# Design review: a minibinder against YciC

The target is YciC, a metal chaperone from Pseudomonadota. Its binding site spans a helix, strands and nearby loops, which an 88-residue minibinder approaches with two helices. All structures and outcomes here are computed, and none has been checked by experiment.

Target sequence, possibly a single domain: MNQPNKAIPTNIITGFLGVGKTTTINALLANKPEGESWAVLVNEFGQIGIDQEMMPEQDGLHVKELAGGCICCSLGASLSQTLQELLKRSTPDRLIIEPTGIGHPEGIIDTLMGPAFAHQLDVRATVCLLDPRWLEEEGVIDNDIFHDQLNLSDVVLINKCDLAEPAQIEVAEASLGNMFPPKQYIGRVTRGEIAPALLDLVRNGQLKAQFPNAHDHDHDHDHDHDHDHDHDHDHHHDRGHDHEHHDTLPEPGHPVRKTGHGSGLYSCGWIFHRDDCFDYWELEKILNGLVGVNRIKGVIRIGSAWVFYNRVQDEHDFDKVAYRRDSRIEIISPTELDWEQIEKDMLACQIEA

Starting binder: MSEVKKFINKLIDDLLDLKERSPKTEKNIELIKELKKIMRRMYDRDEFDEEDVEELKKLLEELEEENGDRVSPIVRKAIKLMDEQRKQ

Here is the predicted structure of the unmutated complex.
Amino acid sequence: MNQPNKAIPTNIITGFLGVGKTTTINALLANKPEGESWAVLVNEFGQIGIDQEMMPEQDGLHVKELAGGCICCSLGASLSQTLQELLKRSTPDRLIIEPTGIGHPEGIIDTLMGPAFAHQLDVRATVCLLDPRWLEEEGVIDNDIFHDQLNLSDVVLINKCDLAEPAQIEVAEASLGNMFPPKQYIGRVTRGEIAPALLDLVRNGQLKAQFPNAHDHDHDHDHDHDHDHDHDHDHHHDRGHDHEHHDTLPEPGHPVRKTGHGSGLYSCGWIFHRDDCFDYWELEKILNGLVGVNRIKGVIRIGSAWVFYNRVQDEHDFDKVAYRRDSRIEIISPTELDWEQIEKDMLACQIEA
Amino acid sequence: MSEVKKFINKLIDDLLDLKERSPKTEKNIELIKELKKIMRRMYDRDEFDEEDVEELKKLLEELEEENGDRVSPIVRKAIKLMDEQRKQ
Repeated sequence: MNQPNKAIPTNIITGFLGVGKTTTINALLANKPEGESWAVLVNEFGQIGIDQEMMPEQDGLHVKELAGGCICCSLGASLSQTLQELLKRSTPDRLIIEPTGIGHPEGIIDTLMGPAFAHQLDVRATVCLLDPRWLEEEGVIDNDIFHDQLNLSDVVLINKCDLAEPAQIEVAEASLGNMFPPKQYIGRVTRGEIAPALLDLVRNGQLKAQFPNAHDHDHDHDHDHDHDHDHDHDHHHDRGHDHEHHDTLPEPGHPVRKTGHGSGLYSCGWIFHRDDCFDYWELEKILNGLVGVNRIKGVIRIGSAWVFYNRVQDEHDFDKVAYRRDSRIEIISPTELDWEQIEKDMLACQIEA
Repeated sequence: MSEVKKFINKLIDDLLDLKERSPKTEKNIELIKELKKIMRRMYDRDEFDEEDVEELKKLLEELEEENGDRVSPIVRKAIKLMDEQRKQ
């Protein structure tokens, strides 16, 4: 018997055109846990390579049966309406959304995590597929859509590795390892093969990826660890394979904080609940005013939008950002700062959304 | 000053809503950076001096011209509040 109050694991599979999203979704369906029935939402049935069956429309929902008790739904009048009708008619064990033609992934996340669906859907890893050869294409790395898809994702899978030179893959891994917020997982795949467990990686409560250059660097048990072995050499490690534990998750007004120490530097990262909104000007004033800091990065919710804050030494700037799962701030300093007081000052900058 | 700040924050939030990409996104970011620079000076002094108010009004009018009805109500309210504060 289904449990109507249990939220359905939900994933967005995104990536730039031609990266193998269809192949990847079909591989996920073929490798899904036995006994699970999944739903896939696409704009049009042809997008995942399945012949369209003529089915009677009912309440704006077009459905095709797939192998293994799975279904594929095409977009109806709107994402919200399609989701409402899908959830009325079925309780899949997982919902996969391929956003091409539906909308920007950030807008889809806002719908899924918004009040209409937050009790019914559990948005887990957003997966972005990447072809490493495109990082050398003139104009691609500066393309806003390309960057936004990578920026908002939790998991990046480097596909088409059999078509790329090893150096291209290594450059891709290094570039991804420097992104903020850090990725929960960066890994190589061939022909779209993804371990289904990667779909369950979530950012909330886990800070392991705050130091992407410190592969297997343990941030949660060694406050006196002063050797940082993080170099570009071990980018192939699956640092994000740890299972979700019942770690403390941020609650509104109650961020998760984790400190680290390595390579002669101290670090502190915060995760704020997605509903925490900040007066950006007051928060920027706090962050700009910190003395002796090497680097500060932040993705900060200011209302319906998030901004990227970046400080290097005394130079600071902000930019647009597609990331919107939560708010995160990371400080790196040659000396240990009063993290508790900084947290208190940041929390004083909160506003109502 | 607090009320003007709230409307400016709402304007920035609306302009940074990326649900739809547009050719104006990079221009809006450029203008927002200029707006933030002025607002930071005003926050640091906790006052509206006349030169900053006029510079801010011109920038808000440029944002309104670039974005039209999407932002006009917020821009006009912010300008009205600044004018009311100057008369005090």

On the target, Trp281 lies among the acidic Asp279, Glu282 and Glu284, while a strand presents Phe318 alongside Asp317, Asp319 and Lys320. Each step edits the working design, the best so far, and is judged against it.

## Step 1: K5L

K5L likely makes a far poorer binder than the starting design. Lys5, on binder helix 1, forms salt bridges with target Asp279 and Glu282. Leucine cannot pair with either acid, which may explain why no reliable pose emerges. Lys5 stays.

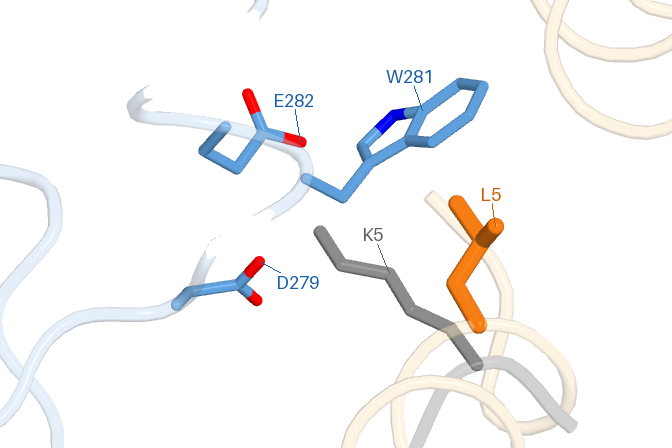
K5L near target Asp279, Trp281 and Glu282, with the old side chain gray, the new one orange and target residues blue. In every panel, a dashed line is a polar contact in that particular model; only those that persist from model to model count as bonds in the text.

## Step 2: L16D and I29Q

The computed outcome of L16D with I29Q is strongly negative for binding. Leu16 on helix 1 grazes target Ile302, Ala305, Val307 and Phe318, and Ile29 on helix 2 rests against target Lys320. The variant cannot be placed confidently and is dropped. Aspartate plausibly suits that nonpolar patch badly, though either edit could be responsible.

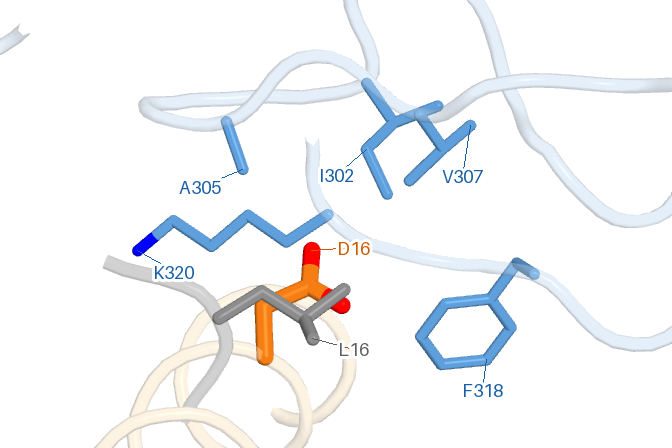
L16D beside target Ile302, Ala305, Val307 and Phe318.

## Step 3: K5E

As modeled, K5E appears to impair binding severely. Glutamate puts a negative charge where binder Lys5 pairs with target Asp279 and Glu282, and the pose becomes uncertain. Since neutral leucine also fares badly, lost attraction is a likelier common cause than repulsion alone. The edit is discarded.

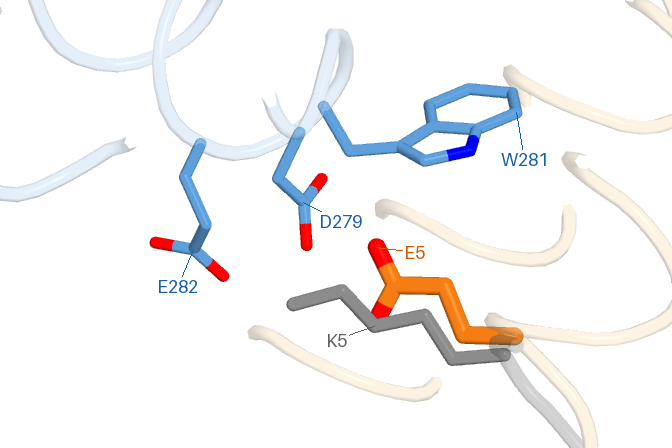
K5E laid onto the earlier pose, near target Asp279, Trp281 and Glu282.

## Step 4: R40Y and Y43A

Predicted binding under R40Y and Y43A is impaired. On helix 2, Arg40 forms a salt bridge with target Glu284, while Tyr43 has no lasting contact. Losing that charge pair may be the cost, but the edits come together and yield no dependable pose. Neither is kept.

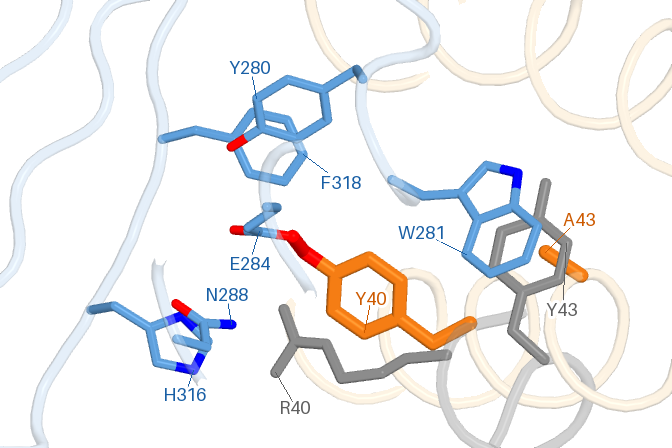
R40Y and Y43A with target residues including Trp281, Glu284 and Phe318.

## Step 5: I29R

With I29R, the design is likely a far better binder, and it becomes the working design. Binder Ile29 leans on target Lys320, whereas arginine finds no steady partner, so its own contacts do not explain the gain.

The pose shifts, however. On helix 1, Ile8 now meets target Trp281, Ile12 meets target Tyr280, and Asn9 hydrogen-bonds to target Asp279. Binder Lys5 loses its bridge to Asp279, and binder Asp13 lets go of target Gly303 and Ser304. The benefit may come from this reseating.

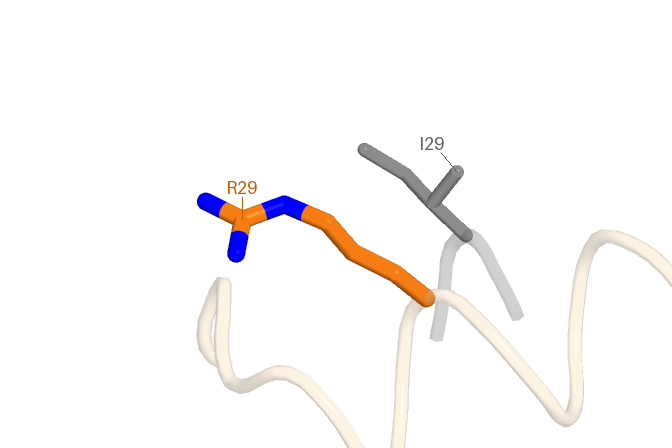
I29R with the old binder laid onto the new pose and no target residue close enough to draw.

## Step 6: I8V and R40K

Against the working design, I8V with R40K computes as flat for binding. The smaller valine still touches target Trp281. So does binder Lys40, although it lacks arginine's hydrogen bond to that residue's backbone and its salt bridge with target Glu284. Retaining a positive charge near the acids may suffice. The working design is unchanged.

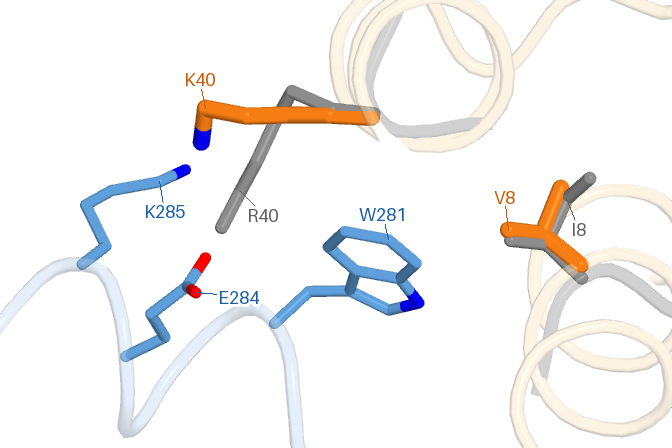
R40K and I8V around target Trp281, Glu284 and Lys285.

## Step 7: K5I and R40Y

Modeled together, K5I and R40Y appear to weaken binding. Binder Lys5 now only brushes target Glu282, and isoleucine makes no steady contact. Binder Tyr40 packs against target Trp281 but gives up arginine's polar bonds, and binder Tyr43 loses target Glu282. Unlike lysine, tyrosine also removes the charge at position 40, a possible cause, although K5I may contribute. Both are dropped.

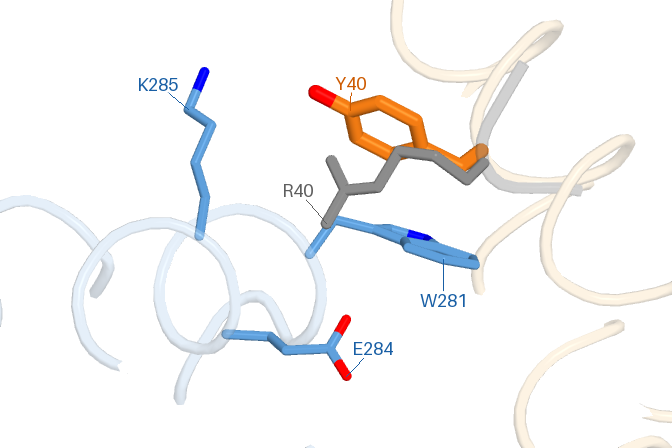
R40Y beside target Trp281, Glu284 and Lys285.

## Step 8: L16E and Y43E

Binding under L16E and Y43E is predicted to be greatly impaired. Binder Leu16 now lies against target Val307, Phe318, Asp319 and Lys320. Binder Tyr43 touches target Trp281 and hydrogen-bonds to Asp279 and Glu282. Each glutamate would bring negative charge to a patch of nonpolar and acidic residues, which probably explains the lack of a credible pose. Neither is retained.

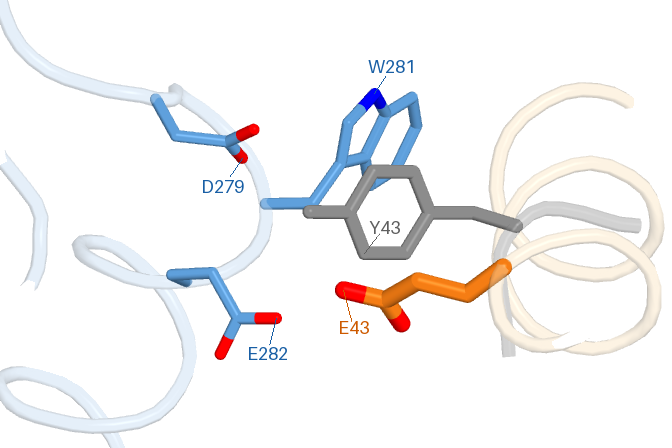
Y43E laid onto the earlier pose, near target Asp279, Trp281 and Glu282.

## Step 9: D17Q

D17Q likely leaves the binder on par with the working design. Asp17 on helix 1 forms a salt bridge with target Lys320, while glutamine holds no stable contact. That bridge therefore seems dispensable, as exposed charge pairs often are. Asp17 remains.

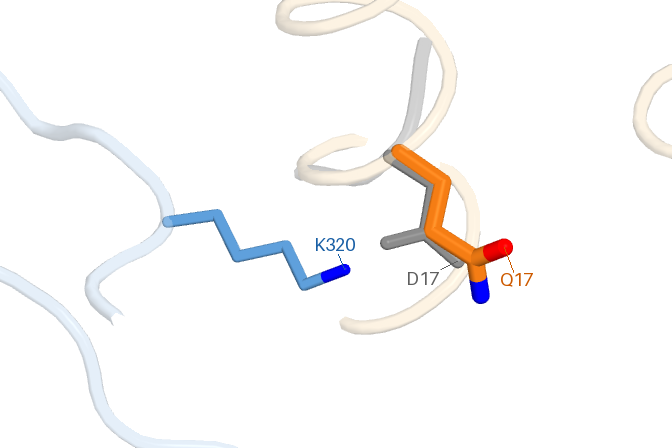
D17Q next to target Lys320.

## Step 10: I12M and E26P

The computed effect of I12M with E26P is positive for binding, and both are carried forward. Binder Met12 keeps isoleucine's contacts with target Tyr280 and Trp281 and also reaches Phe318, its longer, flexible chain linking the aromatics of helix and strand.

Neither residue at binder position 26 steadily touches the target, but proline may stiffen the start of helix 2, and nearby loop residue Lys24 gains a salt bridge with target Asp319. The credit cannot be divided.

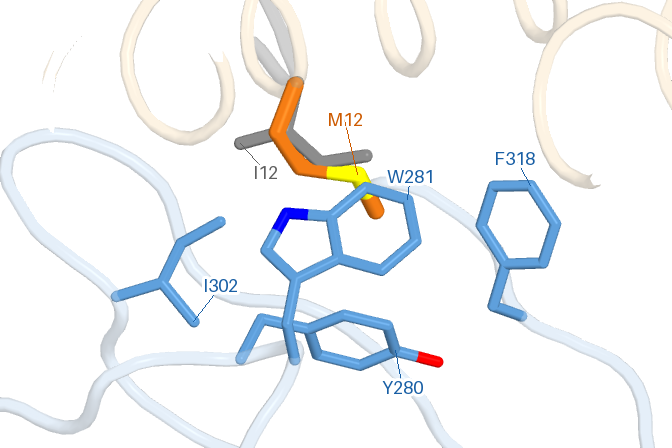
I12M among target Tyr280, Trp281, Ile302 and Phe318.

## Step 11: I8G and D13E

The modeled pair I8G and D13E appears to enhance binding, and both join the working design. Binder Gly8 trades side-chain packing on target Trp281 for a hydrogen bond from its own backbone, perhaps because glycine allows a closer approach. Binder Asp13 only skims target Ile302 and Ala305, whereas the longer glutamate hydrogen-bonds to Ser304. Either or both may outweigh the bonds that binder Asn9 loses to target Asp279 and Trp281.

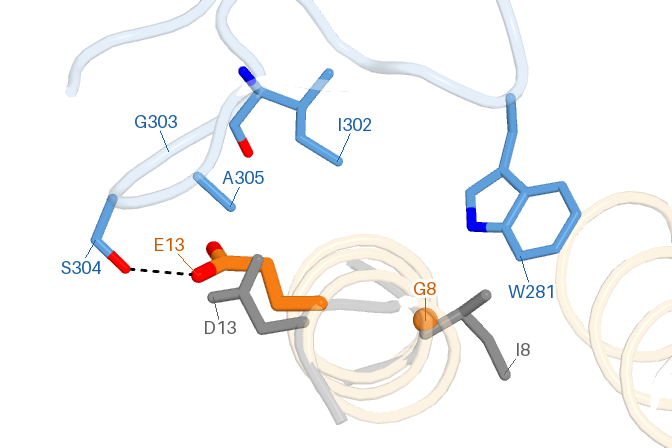
D13E and I8G near target Trp281 and Ser304, with the old binder laid onto the new pose.

## Step 12: D17N and R40M

Expected binding under D17N and R40M is impaired. Binder Asn17 replaces the salt bridge to target Lys320 with a hydrogen bond. Binder Met40 lies against target Trp281 and Lys285, removing a like-charge pairing with the latter but losing the Glu284 bridge and the bond to Trp281's backbone. Because D17Q is tolerated, the lost charge at position 40 is the likelier cause. The pair is discarded.

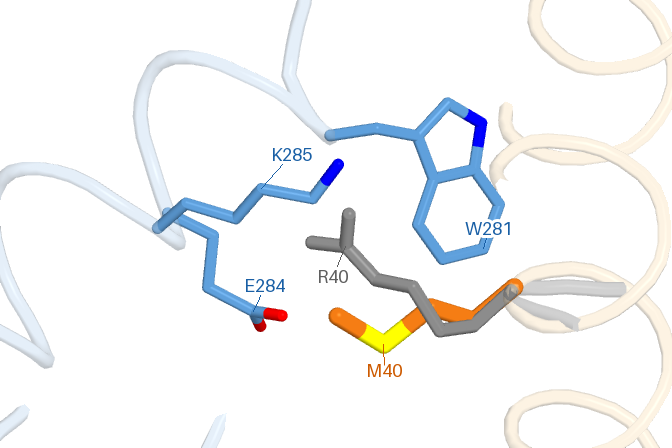
R40M near target Trp281, Glu284 and Lys285, with the old binder laid onto the new pose.

## Step 13: E13H and K19Y

E13H and K19Y likely make a poorer binder than the working design. Binder His13 leaves target Ser304 to touch Ile302 and bond to its backbone. Lys19 on helix 1 bridges target Asp317 and Asp319 and hydrogen-bonds to the Phe318 backbone, while tyrosine offers only packing against Phe318 and Asp319. Those lost polar bonds may be the cost, though K19Y is not tested alone. Neither edit is kept.

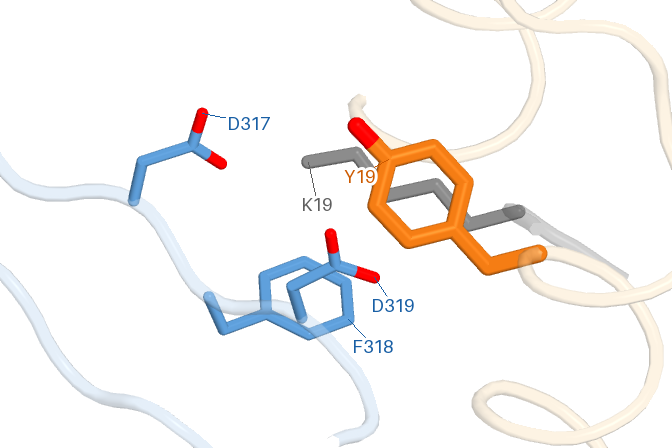
K19Y against target Asp317, Phe318 and Asp319.

## Step 14: L16I and E20K

L16I with E20K gives a computed outcome that is flat for binding. On helix 1, Ile16 keeps target Phe318 and Lys320 but loses Val307 and Asp319. Binder Lys20 merely rests against Lys320, where glutamate forms a salt bridge. New contacts may compensate, as binder Glu13 bonds to the target Ser304 backbone and binder Asp17 packs against Lys320. The working design stands.

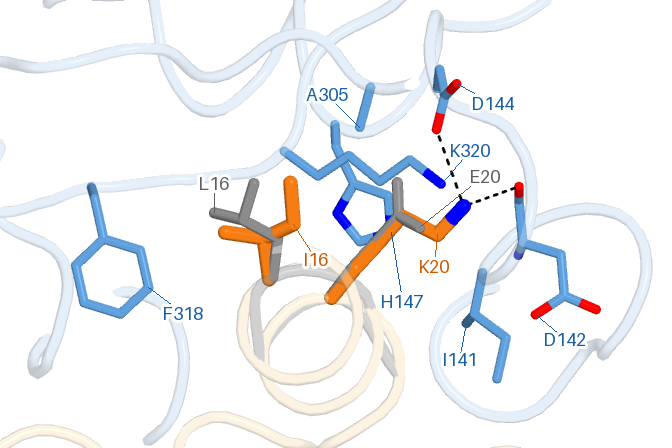
L16I and E20K with target residues including Asp144, Phe318 and Lys320, the old binder laid onto the new pose.

## Step 15: D44F

In the model, D44F appears to leave binding about the same. Asp44 on helix 2 pairs with target Lys285, whereas phenylalanine spreads over Trp281, Glu282 and Lys285. Binder Ile32 and Lys36 gain contacts with target Phe318 and Tyr280, respectively, while binder Arg40 loses its bond to the Trp281 backbone. Gains and losses seem to cancel, and Asp44 stays.

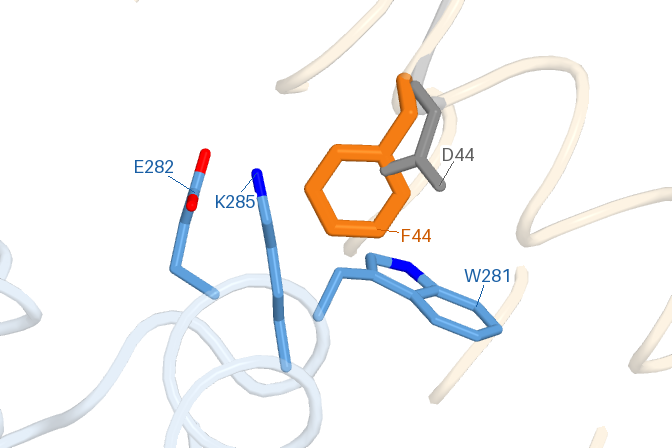
D44F near target Trp281, Glu282 and Lys285, with the old binder laid onto the new pose.

## The final design

The best design carries I8G, I12M, D13E, E26P and I29R. It has a confidently modeled interface and is predicted to bind far better than the start.

Final binder: MSEVKKFGNKLMEDLLDLKERSPKTPKNRELIKELKKIMRRMYDRDEFDEEDVEELKKLLEELEEENGDRVSPIVRKAIKLMDEQRKQ

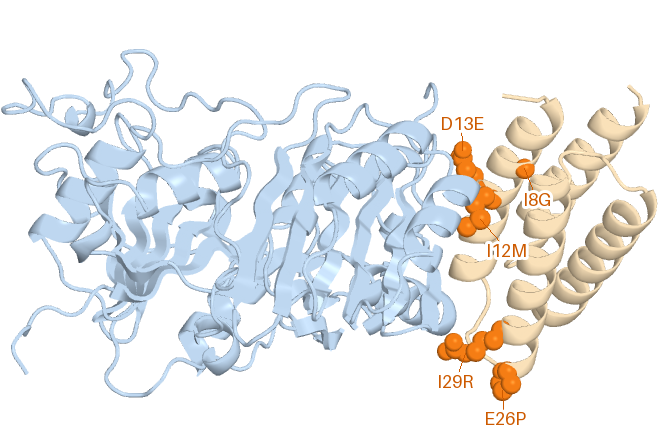
The final complex, with the target pale blue, the binder pale orange and side chains that differ from the start as orange spheres.

## What this target wants

The predictions favor nonpolar cover over target Tyr280, Trp281 and Phe318, supplied by binder Met12, Leu15, Leu16, Met39 and Tyr43. Around that core they favor positive side chains facing the target's acids: binder Lys5 by Glu282, Lys19 by Asp317 and Asp319, and arginine or lysine at 40 near Glu284. Binder Arg29 is favored too, apparently through the pose, while Met12 with Pro26 and Gly8 with Glu13 are supported only as pairs.

The salt bridges from binder positions 17, 20 and 44 look negotiable. The predictions argue against acids at binder positions 5, 16 and 43, and against removing the positive charge at 5, 19 or 40, although among these only position 5 is tested alone, and only in the starting pose.